A binder for this site on a flowering-plant carboxymethylenebutenolidase homolog faces a mixed chemical problem. An exposed strand offers backbone hydrogen bonds and nonpolar side chains, while the flanking helices carry acids and lysines that must shed water when covered. All structures and binding effects described here are computed predictions, and none is an experimental result.

The target sequence is: MAELEQWLATQTLERVAKDIDTCAKWLMDEFAAAGISKKLGIIGFCFGGGRLIEALARDYDREYFGTGVCFYGTSVDPSLGSRIKAPVLFIAGDNDPLCPLSVLEEIEKKIEGSRLAIYLGRKHGFAHRPDSQEEDADAEDAFTAMRNWLHDALLVNDDSVL

The starting minibinder is: SHLTITPTQIGRGLYRFTVDITPDDEDLADDSDEGDTRRRMRELRAALPEVARIAEAQFGSDENGPLFRIQKAELSKNPQGNLRVDINVVAYN

In silico complex, binder last:
């Protein structure tokens, strides 16, 4: 029973990985066809945060992704940080047992140009499921930080002004 | 570790305290990934009370508690490769 469930979970992760990589290739082919020389950003929440880190590591040679934003990523493998070139913004609360800050700090320090933003008193899911006026403000701040991060990482070096 | 704390007002009622941390030799004795992570987390835990103390002196308290809150801490590397913590404080006055 446990062995079958583990095997099925492995199949699910492999399918998600293949879908992410296939979508990234499709988008980059569309950029190339349109004469666009920009990179992709990837955003992941919770489970999707762990998948985002894996996708960025697989993208080492392709360099399709120019940046990532990881909201309280679960099952993040910090050893992958040495295989990631794209800078990552990590967003998490300090009251989140599903996303230990020490894991995020370990991977953040390995990825050049990255940042870890820790929202004090916030729990898992605070940015997409806020429960109070202060939590609403912190969610808004987190999404503003994401927008600024994506803008700076993907749009600032637009050569169209040459 | 030595802490250098530089306050900057970045908006109405919003202050950023930039904490630059210079480790001493004792802090660097365990250079494994796990030891480095423990040190950086210890440094974060040390920085937050210091910023809270400065914010309390500047913004004060009333019968409901402090007239500020610490919103977030952003961890990054300074140019020397050491930990930098940017701590945002929201003042209510």

The binder's third strand pairs with the target, joining Gln71, Ala73 and Leu75 through their backbones to target Leu120, Ile118 and Leu116, respectively. Its helix lies against target Glu105 and Lys109. Each variant is made from the best design so far and compared with it. Below, residues numbered above 93 belong to the target, and the rest to the binder.

With R40K + Q71L, the modelled interaction gets weaker. Arg40 forms salt bridges with target Glu105 and Glu108 and packs against Lys109, whereas the shorter lysine reaches only Glu105. Leu71 keeps the backbone pairing and touches Tyr119, but cannot hydrogen-bond to Asp138. Arg69 and Tyr92 also lose their bonds to Glu134. Either change could be responsible.

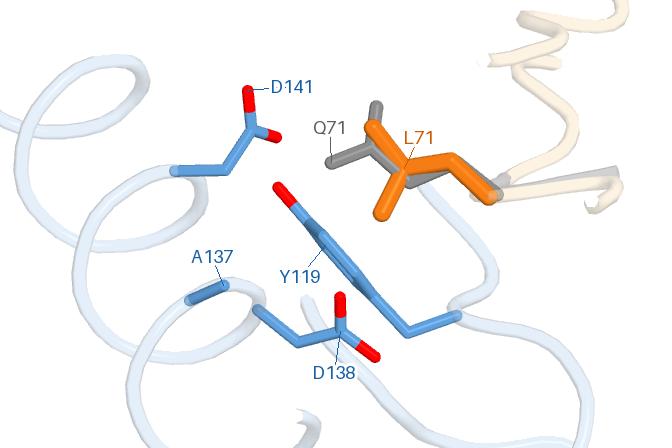
Q71L near target Tyr119, Asp138 and Asp141, with the old side chain gray, the new one orange and target residues blue. Only one of the repeated predictions is pictured each time, with dashes for its possible hydrogen bonds; the text counts only contacts that most of the models share.

I21V leaves the modelled interface essentially unchanged. Neither side chain, on the binder's second strand, makes lasting contact with the target, and the change is not kept.

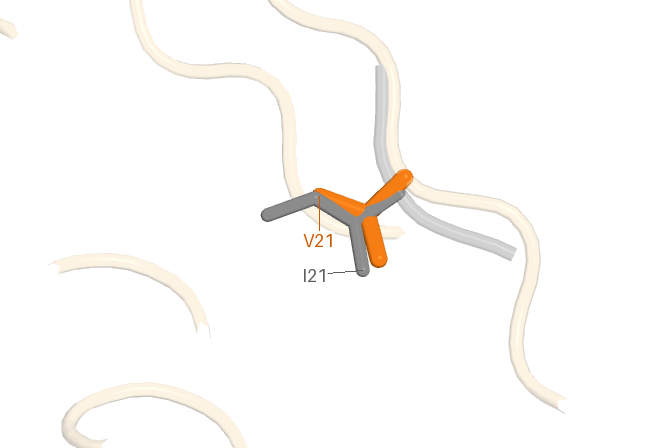
I21V, with no target residue close enough to show.

The predicted effect of R69Y + L75Q is strongly negative, and the binder can no longer be placed reliably. Tyrosine lacks the charge with which Arg69 pairs with target Glu134 and Asp138. Glutamine puts a polar amide where Leu75 rests on Leu116 and Ile118. Both ends of the pairing strand plausibly suffer.

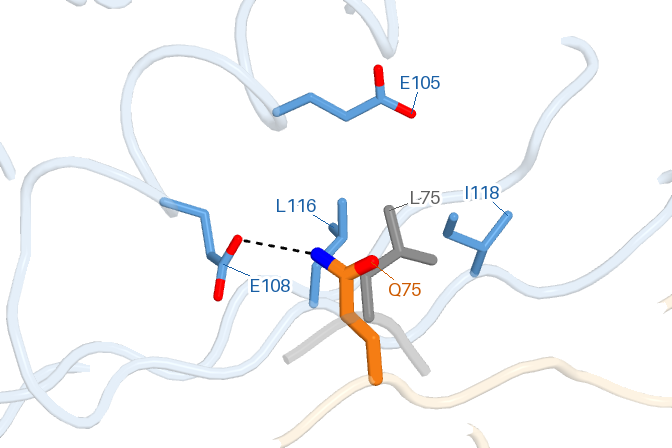
L75Q beside target Glu105, Glu108, Leu116 and Ile118.

D33S + K72E is computed to be highly unfavorable, leaving no dependable binding arrangement. Asp33 hydrogen-bonds to target Lys109 through a backbone contact, which serine might preserve. Lys72 lies against Tyr119 and forms a salt bridge with Asp141, so a glutamate there would face another acid. That repulsion is the likelier cause, though it is not isolated.

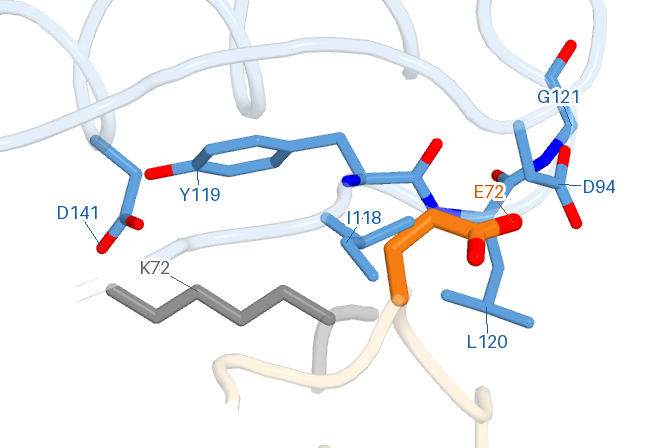
K72E, overlaid on the earlier design's pose, near target Tyr119 and Asp141.

P7E has no appreciable predicted effect and is set aside. Proline and glutamate alike make no steady target contact from the binder's first strand.

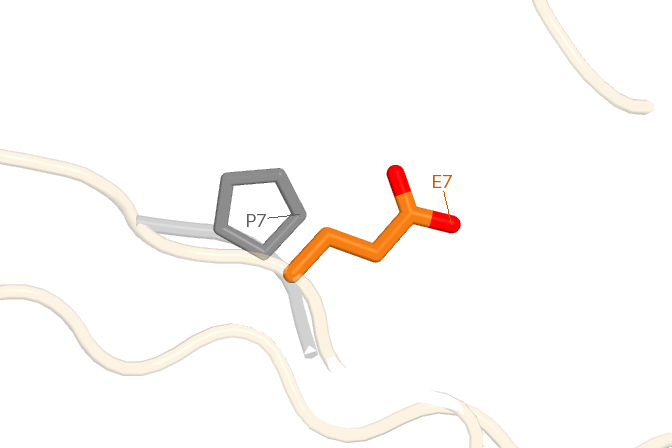
P7E, with no target residue within drawing distance.

Under L48W + L75H, the modelled interface deteriorates sharply. In the helix, Trp48 leans on target Leu120, which Leu48 only grazes. His75 retains the backbone bond to Leu116 but gives up the packing against Leu116 and Ile118, and Arg40 loses Glu105. As with glutamine, a polar group seems poorly suited to this hydrophobic patch, although the bulky tryptophan may share the blame.

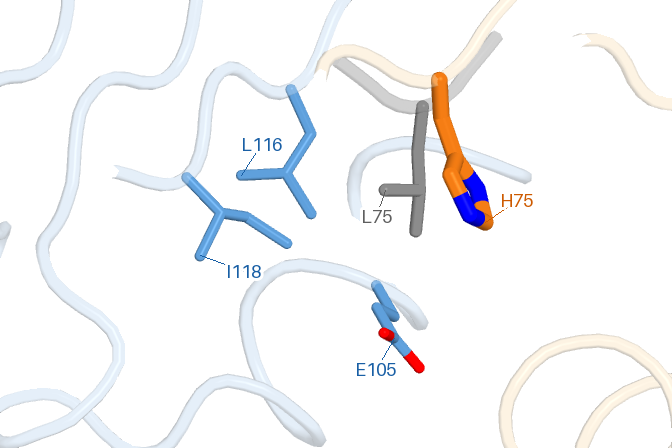
L75H with target Glu105, Leu116 and Ile118.

D33R + E74W makes the modelled interaction weaker. Arg33 loses the bond to target Lys109 and brings positive charge toward it. Glu74 rests on Arg115 and Ala117, while tryptophan touches only Arg115 and removes a complementary charge. Neighboring Leu75 also stops packing against Leu116, suggesting that the strand sits less snugly.

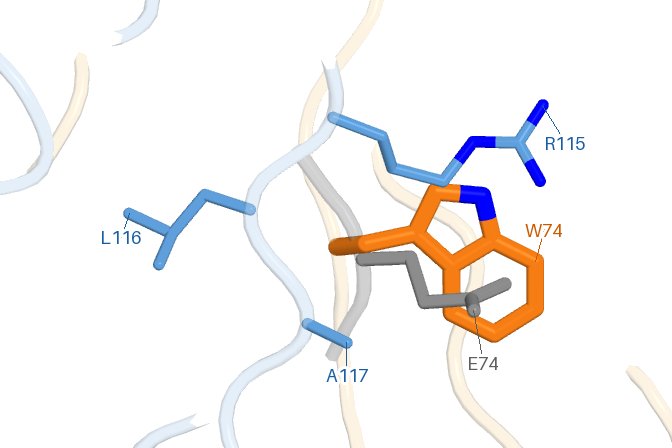
E74W next to target Arg115, Leu116 and Ala117.

For L3M + Y92K the predicted effect is positive, and the variant becomes the best design so far. Position 3 makes no steady target contact before or after, and Lys92 gives up the hydrogen bond from the loop tyrosine to target Glu134. The contacts do not explain the gain, though added positive charge might suit this acidic region.

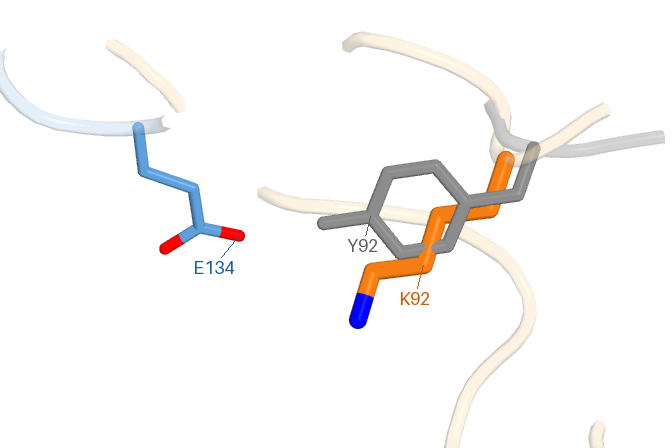
Y92K near target Glu134.

The modelled interaction gets much weaker with K72Q + A73V. Gln72 still lies against target Tyr119, but loses the lysine's hydrogen bond to it and the salt bridge with Asp141. Val73 keeps the backbone bond to Ile118 and touches Leu120, while helix residues Thr37 and Leu48 lose their packing on Ser102 and Leu120. Lost charge pairing, crowding by the branched valine, or both could account for this.

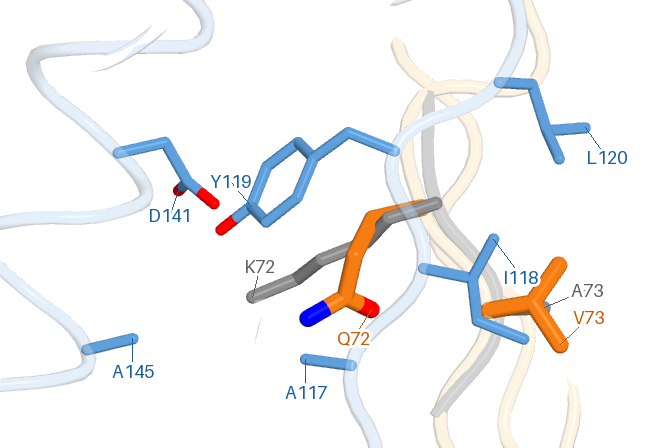
K72Q + A73V among target Ile118, Tyr119, Leu120 and Asp141.

P49A + V90I is computed to be favorable, and both changes are carried forward. Neither position holds a target contact, and Asp33 and Lys77 actually lose hydrogen bonds to target Lys109. The benefit may be internal, since alanine suits a helix better than proline and isoleucine adds nonpolar bulk to the fourth strand.

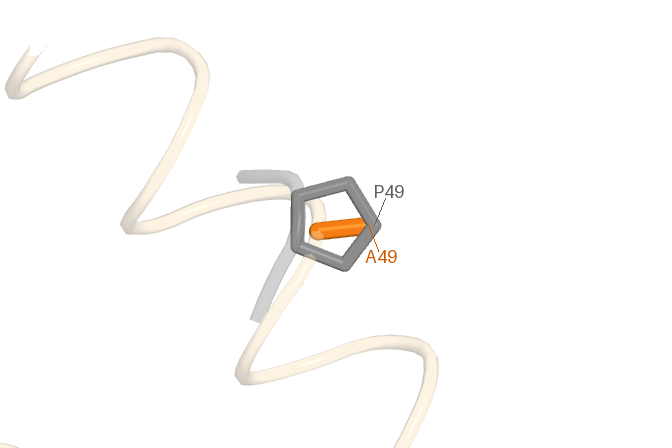
P49A, with no target residue near enough to appear.

With M41K + K72V, the modelled interface deteriorates severely, and no trustworthy placement remains. Met41 packs against target Glu105, so lysine introduces charge into a packed position, albeit beside an acid. Valine cannot replace the salt bridge from Lys72 to Asp141. The two costs cannot be separated.

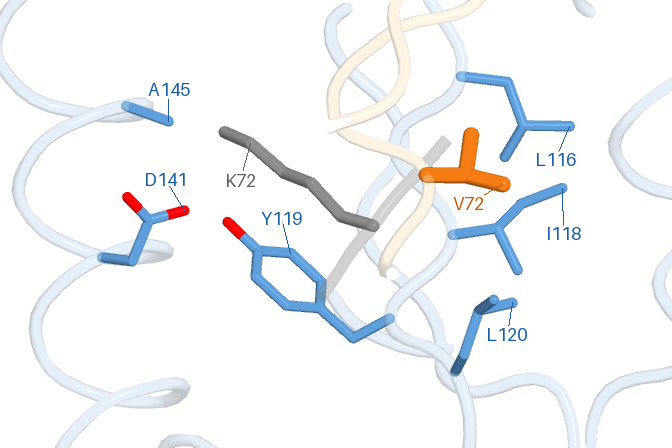
K72V, superposed on the earlier design's pose, near target Tyr119 and Asp141.

R69K + Q71F is computed to be roughly neutral and is not adopted. Lys69 loses the salt bridges with target Glu134 and Asp138 while staying near the like-charged Arg122. Phe71 keeps the backbone pairing with Leu120 but drops the hydrogen bond to Asp138. These side-chain bonds appear dispensable, which hints that R40K contributed to the earlier decline alongside Q71L.

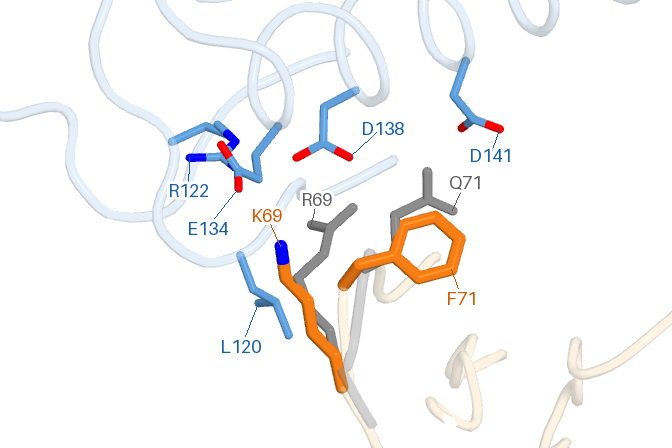
R69K + Q71F facing target Leu120, Arg122, Glu134 and Asp138.

K72R + E74P has a large negative predicted effect, with the binder's position left uncertain. Arginine preserves the charge that Lys72 offers target Asp141. Proline replaces the glutamate lying on Arg115 and Ala117, and its constrained backbone, lacking an amide hydrogen, fits strands poorly. Distortion of the pairing strand is a reasonable, unproven explanation.

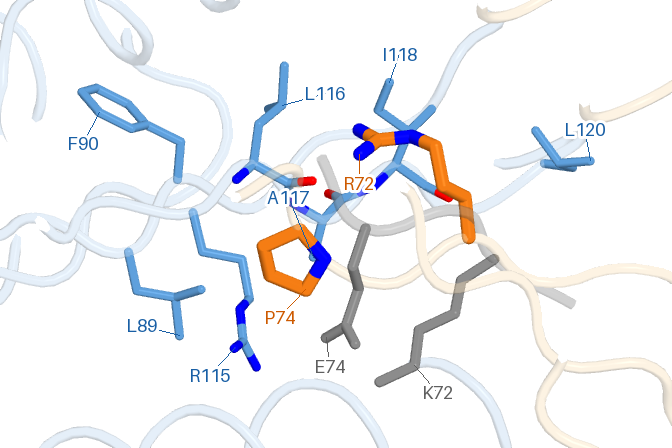
K72R + E74P, laid onto the earlier design's pose, along target Arg115, Leu116, Ala117 and Ile118.

The modelled interaction holds about steady with D36Q + R69K, so neither change is retained. Gln36 exchanges a salt bridge with target Lys109 for packing against it. Lys69 pairs with Asp138 but loses Glu134. Exposed ion pairs compete with water, which may explain why these matter little.

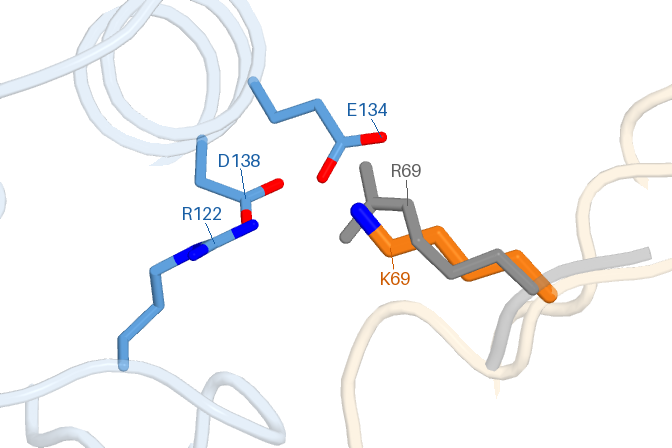
R69K near target Arg122, Glu134 and Asp138.

Q71R + K72S also makes little predicted difference and is left behind. Ser72 still touches target Tyr119 but loses Asp141. Arg71 keeps the backbone pairing, packs on Tyr119 and forms salt bridges with Asp138 and Asp141, while Glu74 gains one with Arg115. The arginine apparently takes over from Lys72, suggesting that the charge can come from either position.

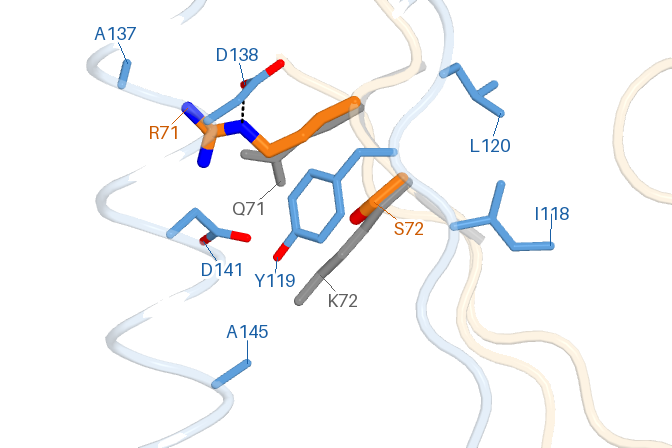
Q71R + K72S beside target Tyr119, Asp138 and Asp141.

With L44Y, the modelled interaction gets stronger, and the change is kept. Leu44, in the helix, scarcely reaches target Ile118, whereas the longer tyrosine packs against it. Leu75 gains packing on Ile118 too, although Arg40 loses its salt bridge with Glu108. Fuller burial of the hydrophobic patch probably explains the gain, which here belongs to a single change.

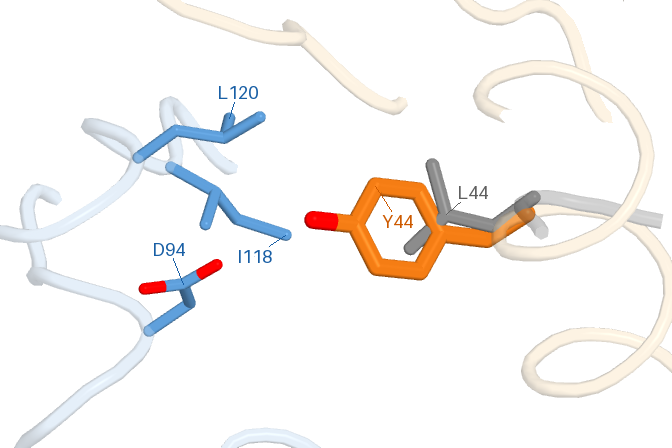
L44Y with target Asp94, Ile118 and Leu120.

The best design overall carries L3M + L44Y + P49A + V90I + Y92K, and its modelled interface is confidently placed and greatly improved over the start.

Its sequence is: SHMTITPTQIGRGLYRFTVDITPDDEDLADDSDEGDTRRRMREYRAALAEVARIAEAQFGSDENGPLFRIQKAELSKNPQGNLRVDINVIAKN

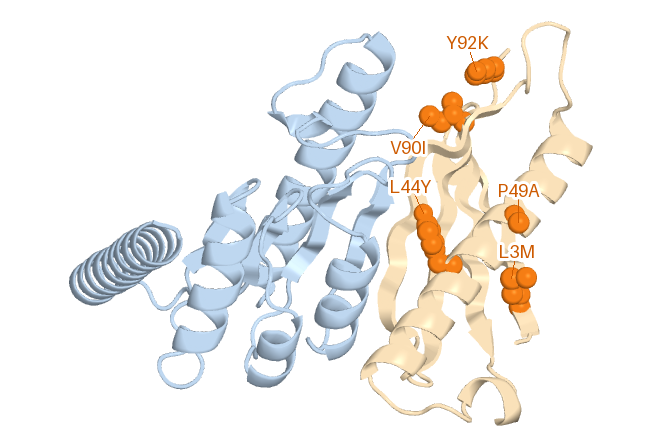
The final complex, with the target pale blue, the binder pale orange and side chains that differ from the start as orange spheres.

The predictions favor a binder whose positions 71, 73 and 75 pair through the backbone with the target's strand, and which covers target Leu116, Ile118 and Leu120 with Leu75, Tyr44, Ile70 and Leu48. They favor a positive side chain reaching Asp141, from Lys72 or alternatively Arg71, and retaining Arg40 and Met41 against Glu105. Position 36 accepts glutamine, position 69 lysine, and position 71 varied side chains. The patterns to avoid, all inferred from paired changes, are polar residues at 75, proline or tryptophan at 74, branching at 73, and loss of the positive charge at 72 without a replacement nearby.